How does a small protein hold on to a surface where aromatic and aliphatic side chains lie among charges and exposed backbone? Burying the greasy groups is favorable, but any polar group that loses its water needs a new partner. This is the problem posed by a protein of the alkyl hydroperoxide reductase/thiol-specific antioxidant/Mal allergen family from Mucilaginibacter paludis.

Target sequence: MRRIALLNMRQLVLLLFSAATSMLGYAQQVKIITSNQLNSRFKKGEDTTYVVNFWATWCSPCIKELPSFEKLKKHNFIKPVRVILVSTDLRKKDLSYISAFVKKYHLTDDLYLLDEEPADYLSAISSKWTGSLPATLIIKPRKNNRAFYNRPLSYEELVSIIDAD

Starting minibinder, 91 residues: MKKVKSKLAVGPAGSDDSELYLEVTEDGKIRLKAVSGKDLGKPKVFDIPPDNVVEELKKLAKEDEVKEATKNLTDDDLEDMAEWLLYLAKQ

This is the structural model for those sequences.
Amino acid sequence: MRRIALLNMRQLVLLLFSAATSMLGYAQQVKIITSNQLNSRFKKGEDTTYVVNFWATWCSPCIKELPSFEKLKKHNFIKPVRVILVSTDLRKKDLSYISAFVKKYHLTDDLYLLDEEPADYLSAISSKWTGSLPATLIIKPRKNNRAFYNRPLSYEELVSIIDAD
Amino acid sequence: MKKVKSKLAVGPAGSDDSELYLEVTEDGKIRLKAVSGKDLGKPKVFDIPPDNVVEELKKLAKEDEVKEATKNLTDDDLEDMAEWLLYLAKQ
């Protein structure tokens, strides 16, 4: 046993667990991403379909469609599907509004905030995107397919687009 | 004729199939537009002066065509919307 063992190993593990639990809570709420980092996630030749939803906390139709994107996790697709939620809310000093939103709607997908000015990221996502919301990017890297939808999508539309070859 | 550059869906405009959205035109004008499912041929349009978008949005939130879509928005939400609109208008 070590000299610092007046605090036993269980007490040290419990203290580390408390700190780790607090840090995990923060890590699951909102993460920062650039458009280049987002695009680098779509690895060439990969058989995963990526469904990227662009939203803002003040966009009621964006919020109304979020359950359809969460529901995709429970659909039995033949190929892997990854849902990525990307907030276009302008970065603020305090992210509490976005974190409260994540908690209120029980969002469990990968969730990011764009850390770029719209002039820098709009064209990197789609040459036709002028900042309209809601918007969805669907990427099939194996097919070299990148489809952009500048409108609301229903759950049924999402499934149909994902299943289309 | 000035095209709509950006269109931000905000929510329902108080009647079935109605929609409220914010537009930014190519020449940088900001508009609030209420589109009724009943009367799609003549949407109600409110011009928003760019020098105080937040106060203009608060005033417009009292309009019959607007208040249902905005009833759950906080002042902080309106500030974020205004900041986004002003950013798009400068592009």
């Amino acid at each position: 046993m070590r000299r610092i063992a007046l605090l036993n190993m269980r007490q040290l593990v419990l203290l580390l667990f408390s700190a780790a639990t607090s840090m995990l809570g923060y890590a699951q709420q909102v993460k920062i991403i650039t458009s280049n980092q987002l695009n680098s996630r779509f690895k060439k030749g990969e058989d995963t379909t990526y469904v990227v939803n662009f939203w803002a906390t003040w966009c009621s139709p964006c919020i109304k469609e979020l359950p359809s994107f969460e529901k995709l996790k429970k659909h039995n697709f033949i190929k892997p599907v990854r849902v990525i939620l990307v907030s276009t809310d302008l970065r603020k000093k305090d992210l509490s509004y976005i974190s409260a939103f994540v908690k209120k709607y029980h969002l469990t997908d990968d969730l990011y905030l764009l850390d770029e000015e719209p002039a820098d990221y709009l064209s990197a996502i789609s040459s036709k995107w002028t900042g309209s919301l809601p918007a969805t990017l669907i990427i099939k890297p194996r097919k070299n397919n990148r489809a952009f939808y500048n409108r609301p999508l229903s759950y049924e539309e999402l499934v149909s687009i994902i299943d289309a070859d | 004729m000035k095209k709509v550059k950006s269109k931000l869906a905000v929510g329902p405009a108080g009647s079935d199939d109605s929609e409220l959205y914010l537009e930014v035109t190519e020449d940088g004008k900001i508009r609030l537009k209420a589109v009724s499912g009943k009367d799609l041929g003549k949407p109600k349009v409110f011009d928003i002066p760019p020098d105080n978008v937040v106060e203009e949005l608060k005033k417009l939130a009292k309009e019959d065509e607007v208040k249902e879509a905005t009833k759950n928005l906080t002042d902080d939400d309106l500030e974020d919307m205004a900041e986004w609109l002003l950013y798009l208008a400068k592009q």

The structures here are computed models, so every effect on binding is a prediction and none is a measurement.

At the start, the binder's first strand runs along target residues Thr130 to Leu133 and reaches toward Ser60 and Pro61. Its third helix lies against the target's Trp58, Leu90, Glu117 and Pro118. Each mutant is built on and compared with the working design, meaning the best so far.

Problem: What happens with L8F in the first strand and D77E in the third helix?

Solution: Predicted binding is essentially unchanged. Binder Phe8 keeps the leucine's contacts with target Trp58, Ser132 and Leu133 and adds Gly131. The longer Glu77 leaves target Trp58 to hydrogen-bond with Tyr97. Binder residues 9 and 10 lose backbone hydrogen bonds while Gly11 gains one, so the changes may offset each other. Neither mutation is kept.

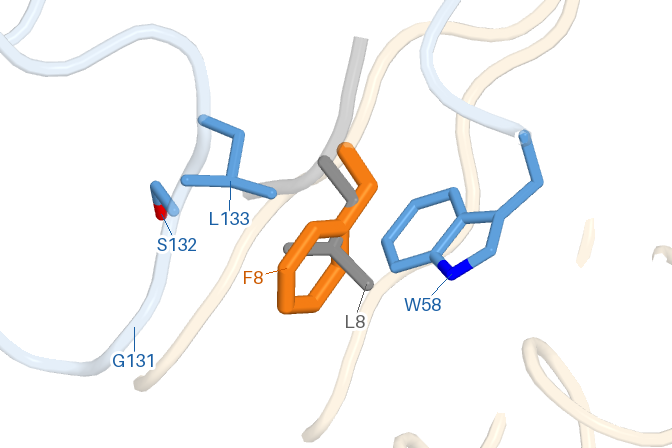
L8F beside target Trp58, Gly131, Ser132 and Leu133, with the old side chain gray, the new one orange and target residues blue. Throughout, dashed lines are the polar contacts of just the one model drawn; the discussion ignores those that don't recur across predictions.

Problem: How does W84Y, in the third helix, affect the interface?

Solution: It is predicted to strengthen binding. Binder Trp84 lies among target Trp58, Thr88, Leu90, Pro118, Tyr121 and Gly131. Tyrosine gives up Thr88 and Tyr121, reaches Leu133 and hydrogen-bonds to the Gly131 backbone, while binder Leu88 and Gln91 also find contacts. The pocket seems to suit a ring that offers both a nonpolar face and a well-placed polar tip. W84Y enters the working design.

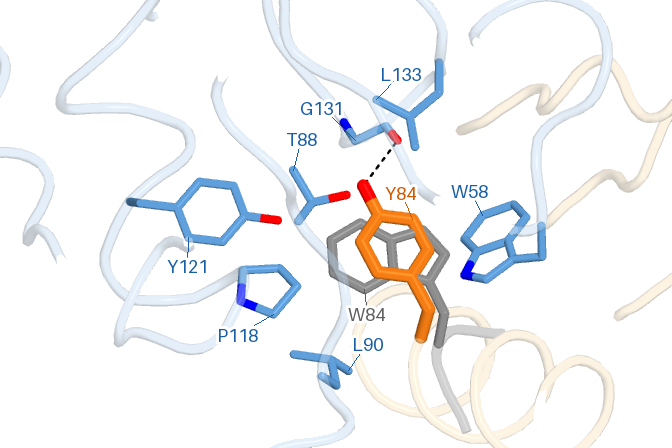
W84Y among target Trp58, Thr88, Leu90, Pro118, Tyr121, Gly131 and Leu133.

Problem: What follows from S6G in the first strand together with Y84R?

Solution: The result is a predicted loss. Binder Gly6 lacks the serine's hydrogen bond to the target Thr130 backbone. Arg84 stays against target Trp58 and hydrogen-bonds to Thr88, but abandons Leu90, Pro118, Gly131 and Leu133. A flexible, charged side chain is probably a poor substitute for the ring, though glycine may also loosen the strand. The working design stands.

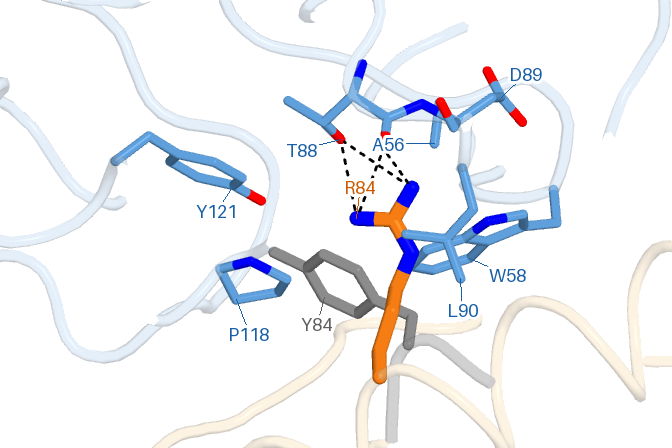
Y84R with target Trp58, Thr88, Leu90, Pro118 and their neighbors.

Problem: How does the first strand respond to K5N and L8K?

Solution: Predicted binding is reduced, and the binder shifts on the target. Asn5 loses the lysine's hold on target Thr130. Lys8 touches Thr130 in place of Trp58, Ser132 and Leu133, and binder Ser6 and Lys7 lose hydrogen bonds. A charge may be unwelcome in the leucine's largely nonpolar seat, but the two mutations cannot be separated. Both are dropped.

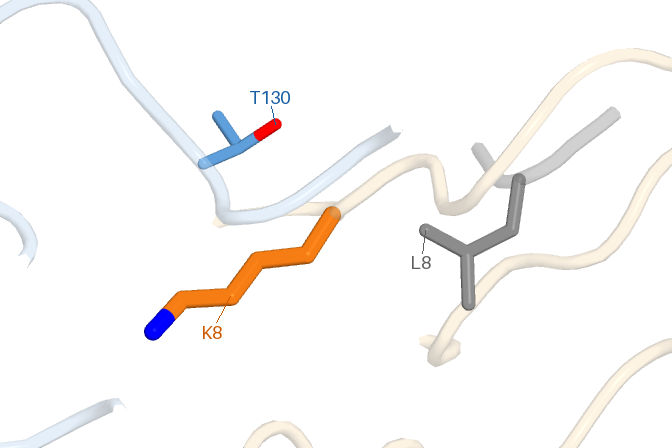
L8K near target Thr130, with the old binder overlaid on the new pose.

Problem: What is the effect of V10T, in the loop after the first strand, combined with Y84H?

Solution: The pair is predicted to weaken binding. Binder Thr10 loses the valine's backbone hydrogen bond to target Ser60, although Ala9 picks one up. His84 still bonds to the target Gly131 backbone, yet its smaller ring rests only on Trp58. This suggests that the hydrogen bond needs nonpolar contact around it, though lost bonds between the strand and target Thr130 may matter too. Neither change is retained.

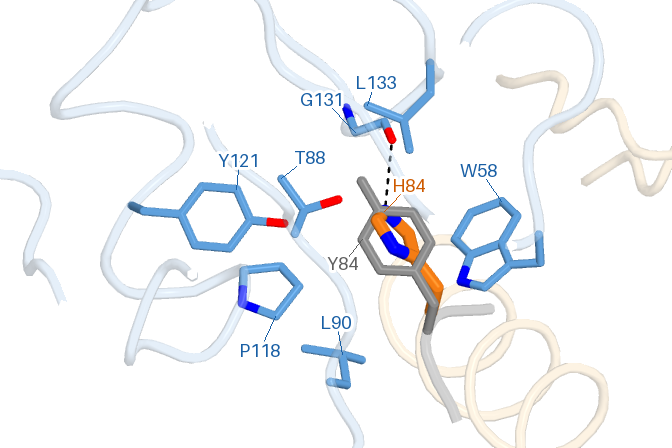
Y84H amid target Trp58, Leu90, Pro118, Gly131, Leu133 and nearby residues.

Problem: What does V10L do on its own?

Solution: It makes no appreciable difference to predicted binding. Binder Leu10 only grazes target Ser60 and Pro61, and the valine's backbone bond to Ser60 is gone. That bond appears dispensable, and the extra carbon finds little to cover. Val10 stays.

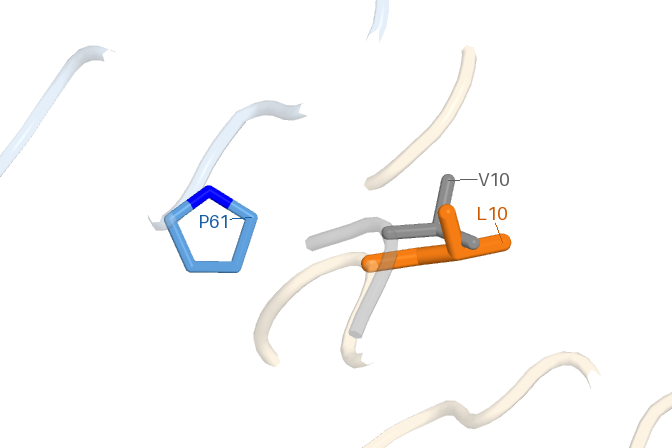
V10L next to target Pro61.

Problem: Does E19L, in the second strand, alter predicted binding?

Solution: Predicted binding stays about level. Binder Glu19 merely brushes target Pro61, and leucine makes no lasting contact. A nonpolar side chain presumably gains little without a surface to bury against. The mutation is set aside.

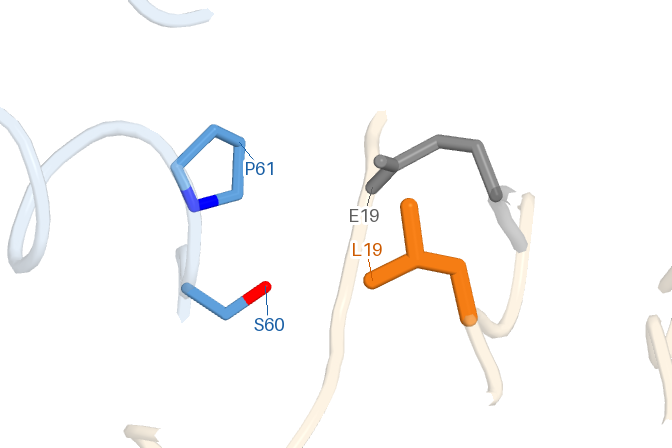
E19L near target Ser60 and Pro61.

Problem: What comes of L8T and A9Q, side by side in the first strand?

Solution: This mutant gives a predicted gain. Binder Thr8 keeps target Trp58 and Leu133, trades Ser132 for Cys59, and hydrogen-bonds to the Leu133 backbone. Gln9 remains against target Pro61, but its backbone now pairs with Ser60 instead of Leu133. Binder Ser6 switches its bond from target Thr130 to Ser132, and Leu22 meets Trp58.

Threonine favors strands and carries both a methyl and a hydroxyl, which plausibly suits a spot where nonpolar side chains border open backbone. Neither mutation is tested alone, and both join the working design.

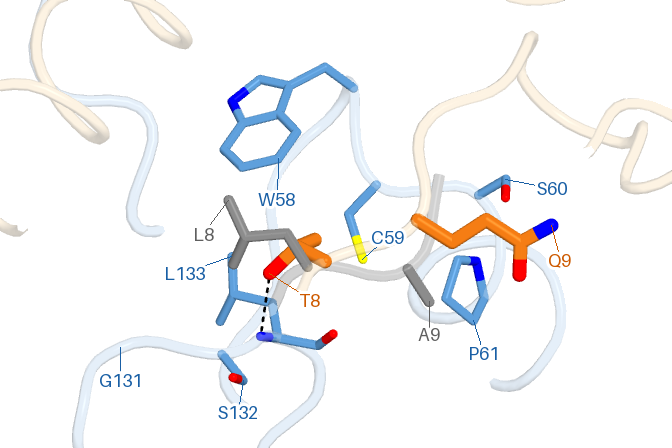
L8T and A9Q along target Trp58 to Pro61 and Gly131 to Leu133.

Problem: How does the third helix take M81L and Y87F?

Solution: Predicted binding is reduced. Binder Leu81 contacts target Trp58, as methionine does. Phe87 keeps target Glu117 and Pro118 and adds Leu90, but has no hydroxyl to bond with Glu117. Binder Leu22 also loses target Trp58, and Tyr84 loses its close fit against Gly131. These neighbors may have been disturbed, but the contacts do not single out a cause. The pair is discarded.

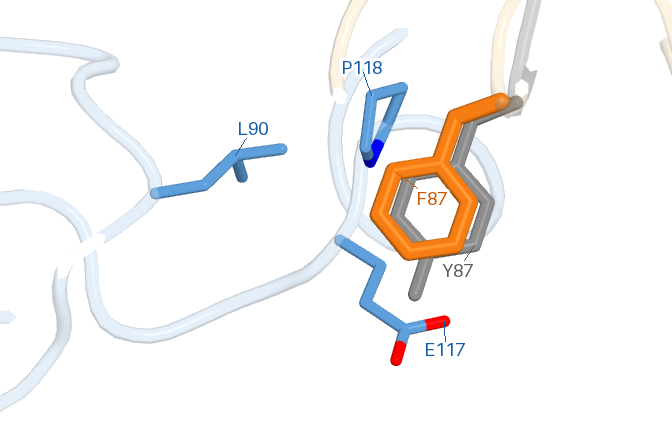
Y87F beside target Leu90, Glu117 and Pro118.

Problem: What is the outcome of D80E with E83K, a helical turn apart?

Solution: They bring a predicted loss. Binder Glu80 gains a salt bridge to target Arg91 and a bond to the Leu90 backbone, while remaining near the like-charged Asp89. Lys83 gives up the glutamate's contact with Arg91, and binder Asp77 loses its bond to target Thr57. Charge repulsion from Arg91 is possible, but the contacts leave the loss largely unexplained. The working design is unaltered.

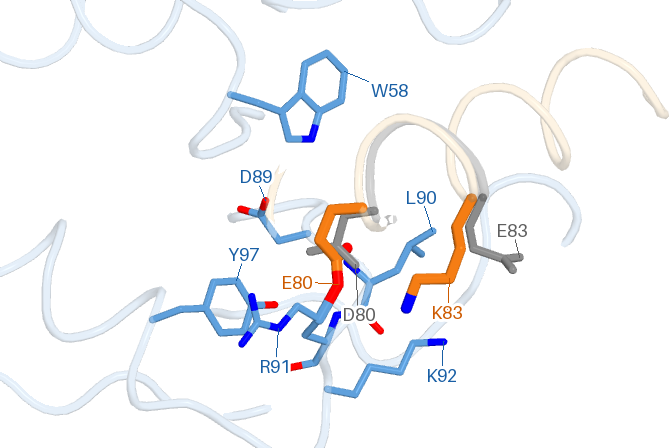
D80E and E83K facing target Asp89, Leu90, Arg91 and surrounding residues.

Problem: What about D80Y and E83H at the same positions?

Solution: These mutations are predicted to weaken binding. Binder Tyr80 lies against target Arg91 and Tyr97, escaping the repulsion from Asp89 but losing the bond to the Arg91 backbone. His83 has no stable partner. Removing two acidic groups near an arginine may cost more than the ring recovers. Neither is carried forward.

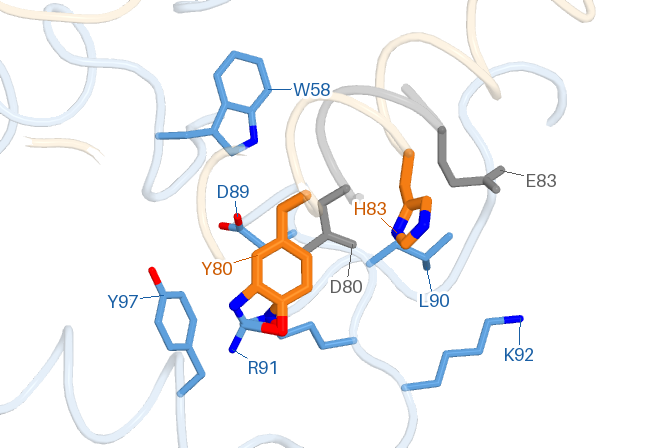
D80Y and E83H with target Asp89, Leu90, Arg91 and Tyr97 among the residues drawn.

Problem: How do L85A and Y87L, both in the third helix, fare?

Solution: Predicted binding is improved. Binder residue 85 has no persistent target contact before or after. Leu87 retains target Glu117 and Pro118 without the tyrosine's hydrogen bond, while binder Leu88 gains Pro118 and Ser6 gains a bond to the Gly131 backbone.

Smaller side chains may let the helix settle more snugly, though either mutation could be responsible. Since Phe87 and Leu87 both lack the Glu117 bond, its absence is unlikely to explain the earlier loss by itself. Both mutations pass into the working design.

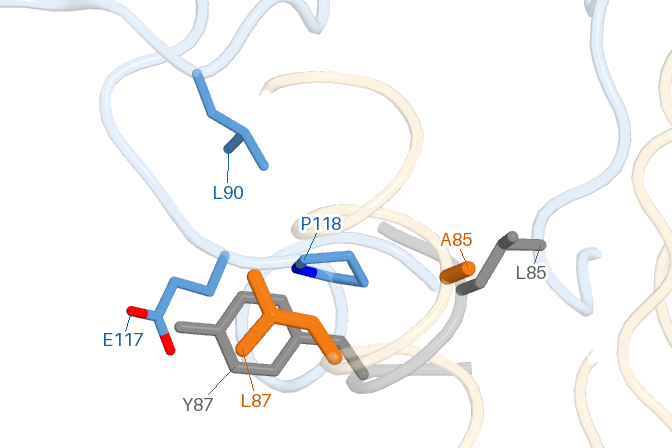
Y87L and L85A with target Leu90, Glu117 and Pro118.

Problem: What do K7S in the first strand and P12E in the following loop contribute?

Solution: Predicted binding is much the same. Binder Ser7 bonds to target Ser132 through its own backbone, just as lysine does, which probably makes the side chain secondary. Glu12, like proline, only skims target Ser60. Neither is adopted.

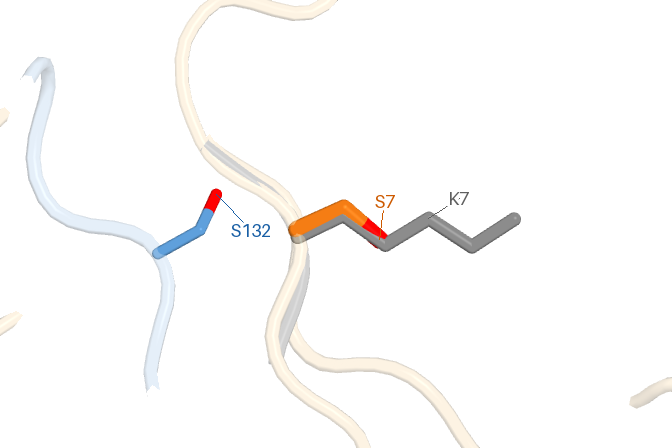
K7S beside target Ser132.

Problem: What results from T70V in the second helix with E83R in the third?

Solution: There is no clear predicted gain or loss. Binder residue 70 stays off the interface, and Arg83 has only a faint contact with target Leu90, which the glutamate rests against. A positive charge is tolerated here, so charge at 83 is a doubtful explanation for the D80E/E83K result. Both are left out.

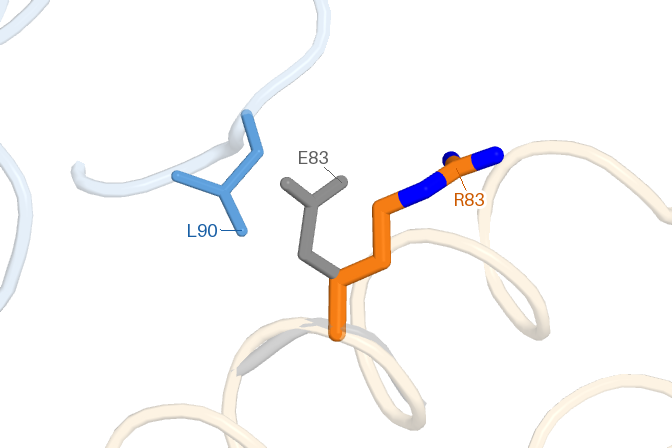
E83R near target Leu90.

Problem: How does the binder respond to the loop mutations D16G and P50H?

Solution: Predicted binding is effectively unchanged. Neither binder position holds a regular contact with the target, before or after, which likely explains the indifference. The working design remains as it is.

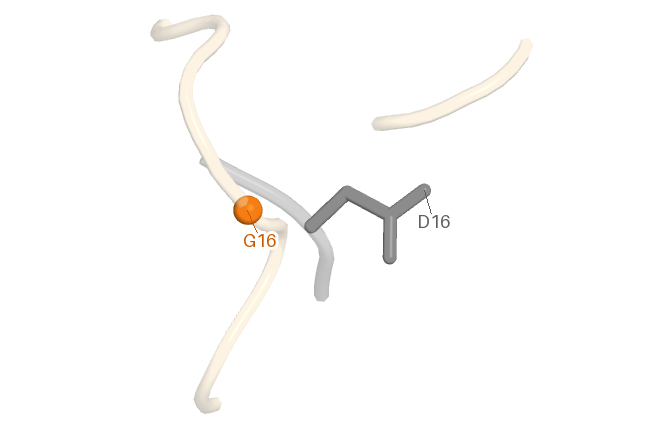
D16G, with no target residue near enough to draw.

Problem: What does P12E do alone?

Solution: Predicted binding holds roughly steady. Binder Glu12 exchanges the proline's light touch on target Ser60 for a salt bridge with Lys64. Meanwhile, binder Asp76 swaps its salt bridge from target Arg91 to Lys93. Exposed ion pairs compete with water and may add little. Pro12 stays.

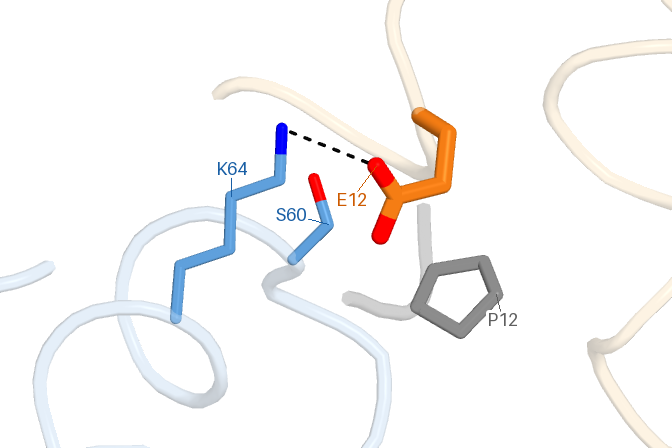
P12E with target Ser60 and Lys64, the old binder overlaid on the new pose.

The best design overall carries L8T, A9Q, W84Y, L85A and Y87L. It shows a large predicted gain over the start, and its interface is modeled with confidence.

Final sequence: MKKVKSKTQVGPAGSDDSELYLEVTEDGKIRLKAVSGKDLGKPKVFDIPPDNVVEELKKLAKEDEVKEATKNLTDDDLEDMAEYALLLAKQ

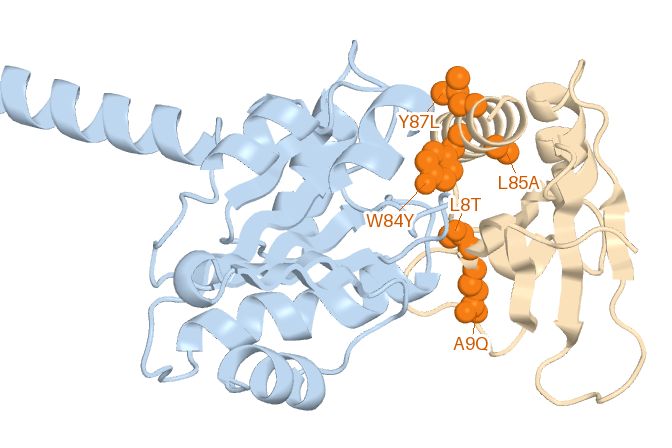
The final complex, with the target pale blue, the binder pale orange and side chains that differ from the start as orange spheres.

What does this target want from a binder? The predictions favor a strand and loop, binder positions 5 to 11, that hydrogen-bond along target Thr130 to Leu133 and to Trp58 and Ser60. Serine serves at 6, and threonine at 8 is favored together with glutamine at 9. They also favor nonpolar cover for target Trp58, supplied by binder Val10, Leu22, Leu73 and Met81 along with Thr8 and Tyr84.

The best-supported single choice is tyrosine at 84, with its ring among target Trp58, Pro118 and Leu133 and a hydrogen bond to the Gly131 backbone. Leucine at 87, paired with alanine at 85, joins binder Leu88 against target Pro118. Aspartates at 76, 77 and 80 complement target Arg91.

The predictions argue against arginine or histidine at 84, lysine at 8, glycine at 6, the M81L/Y87F pair, and replacing Asp80 and Glu83 together, although each warning comes from a double mutant. Extra nonpolar bulk or a new salt bridge at the rim brings no predicted benefit.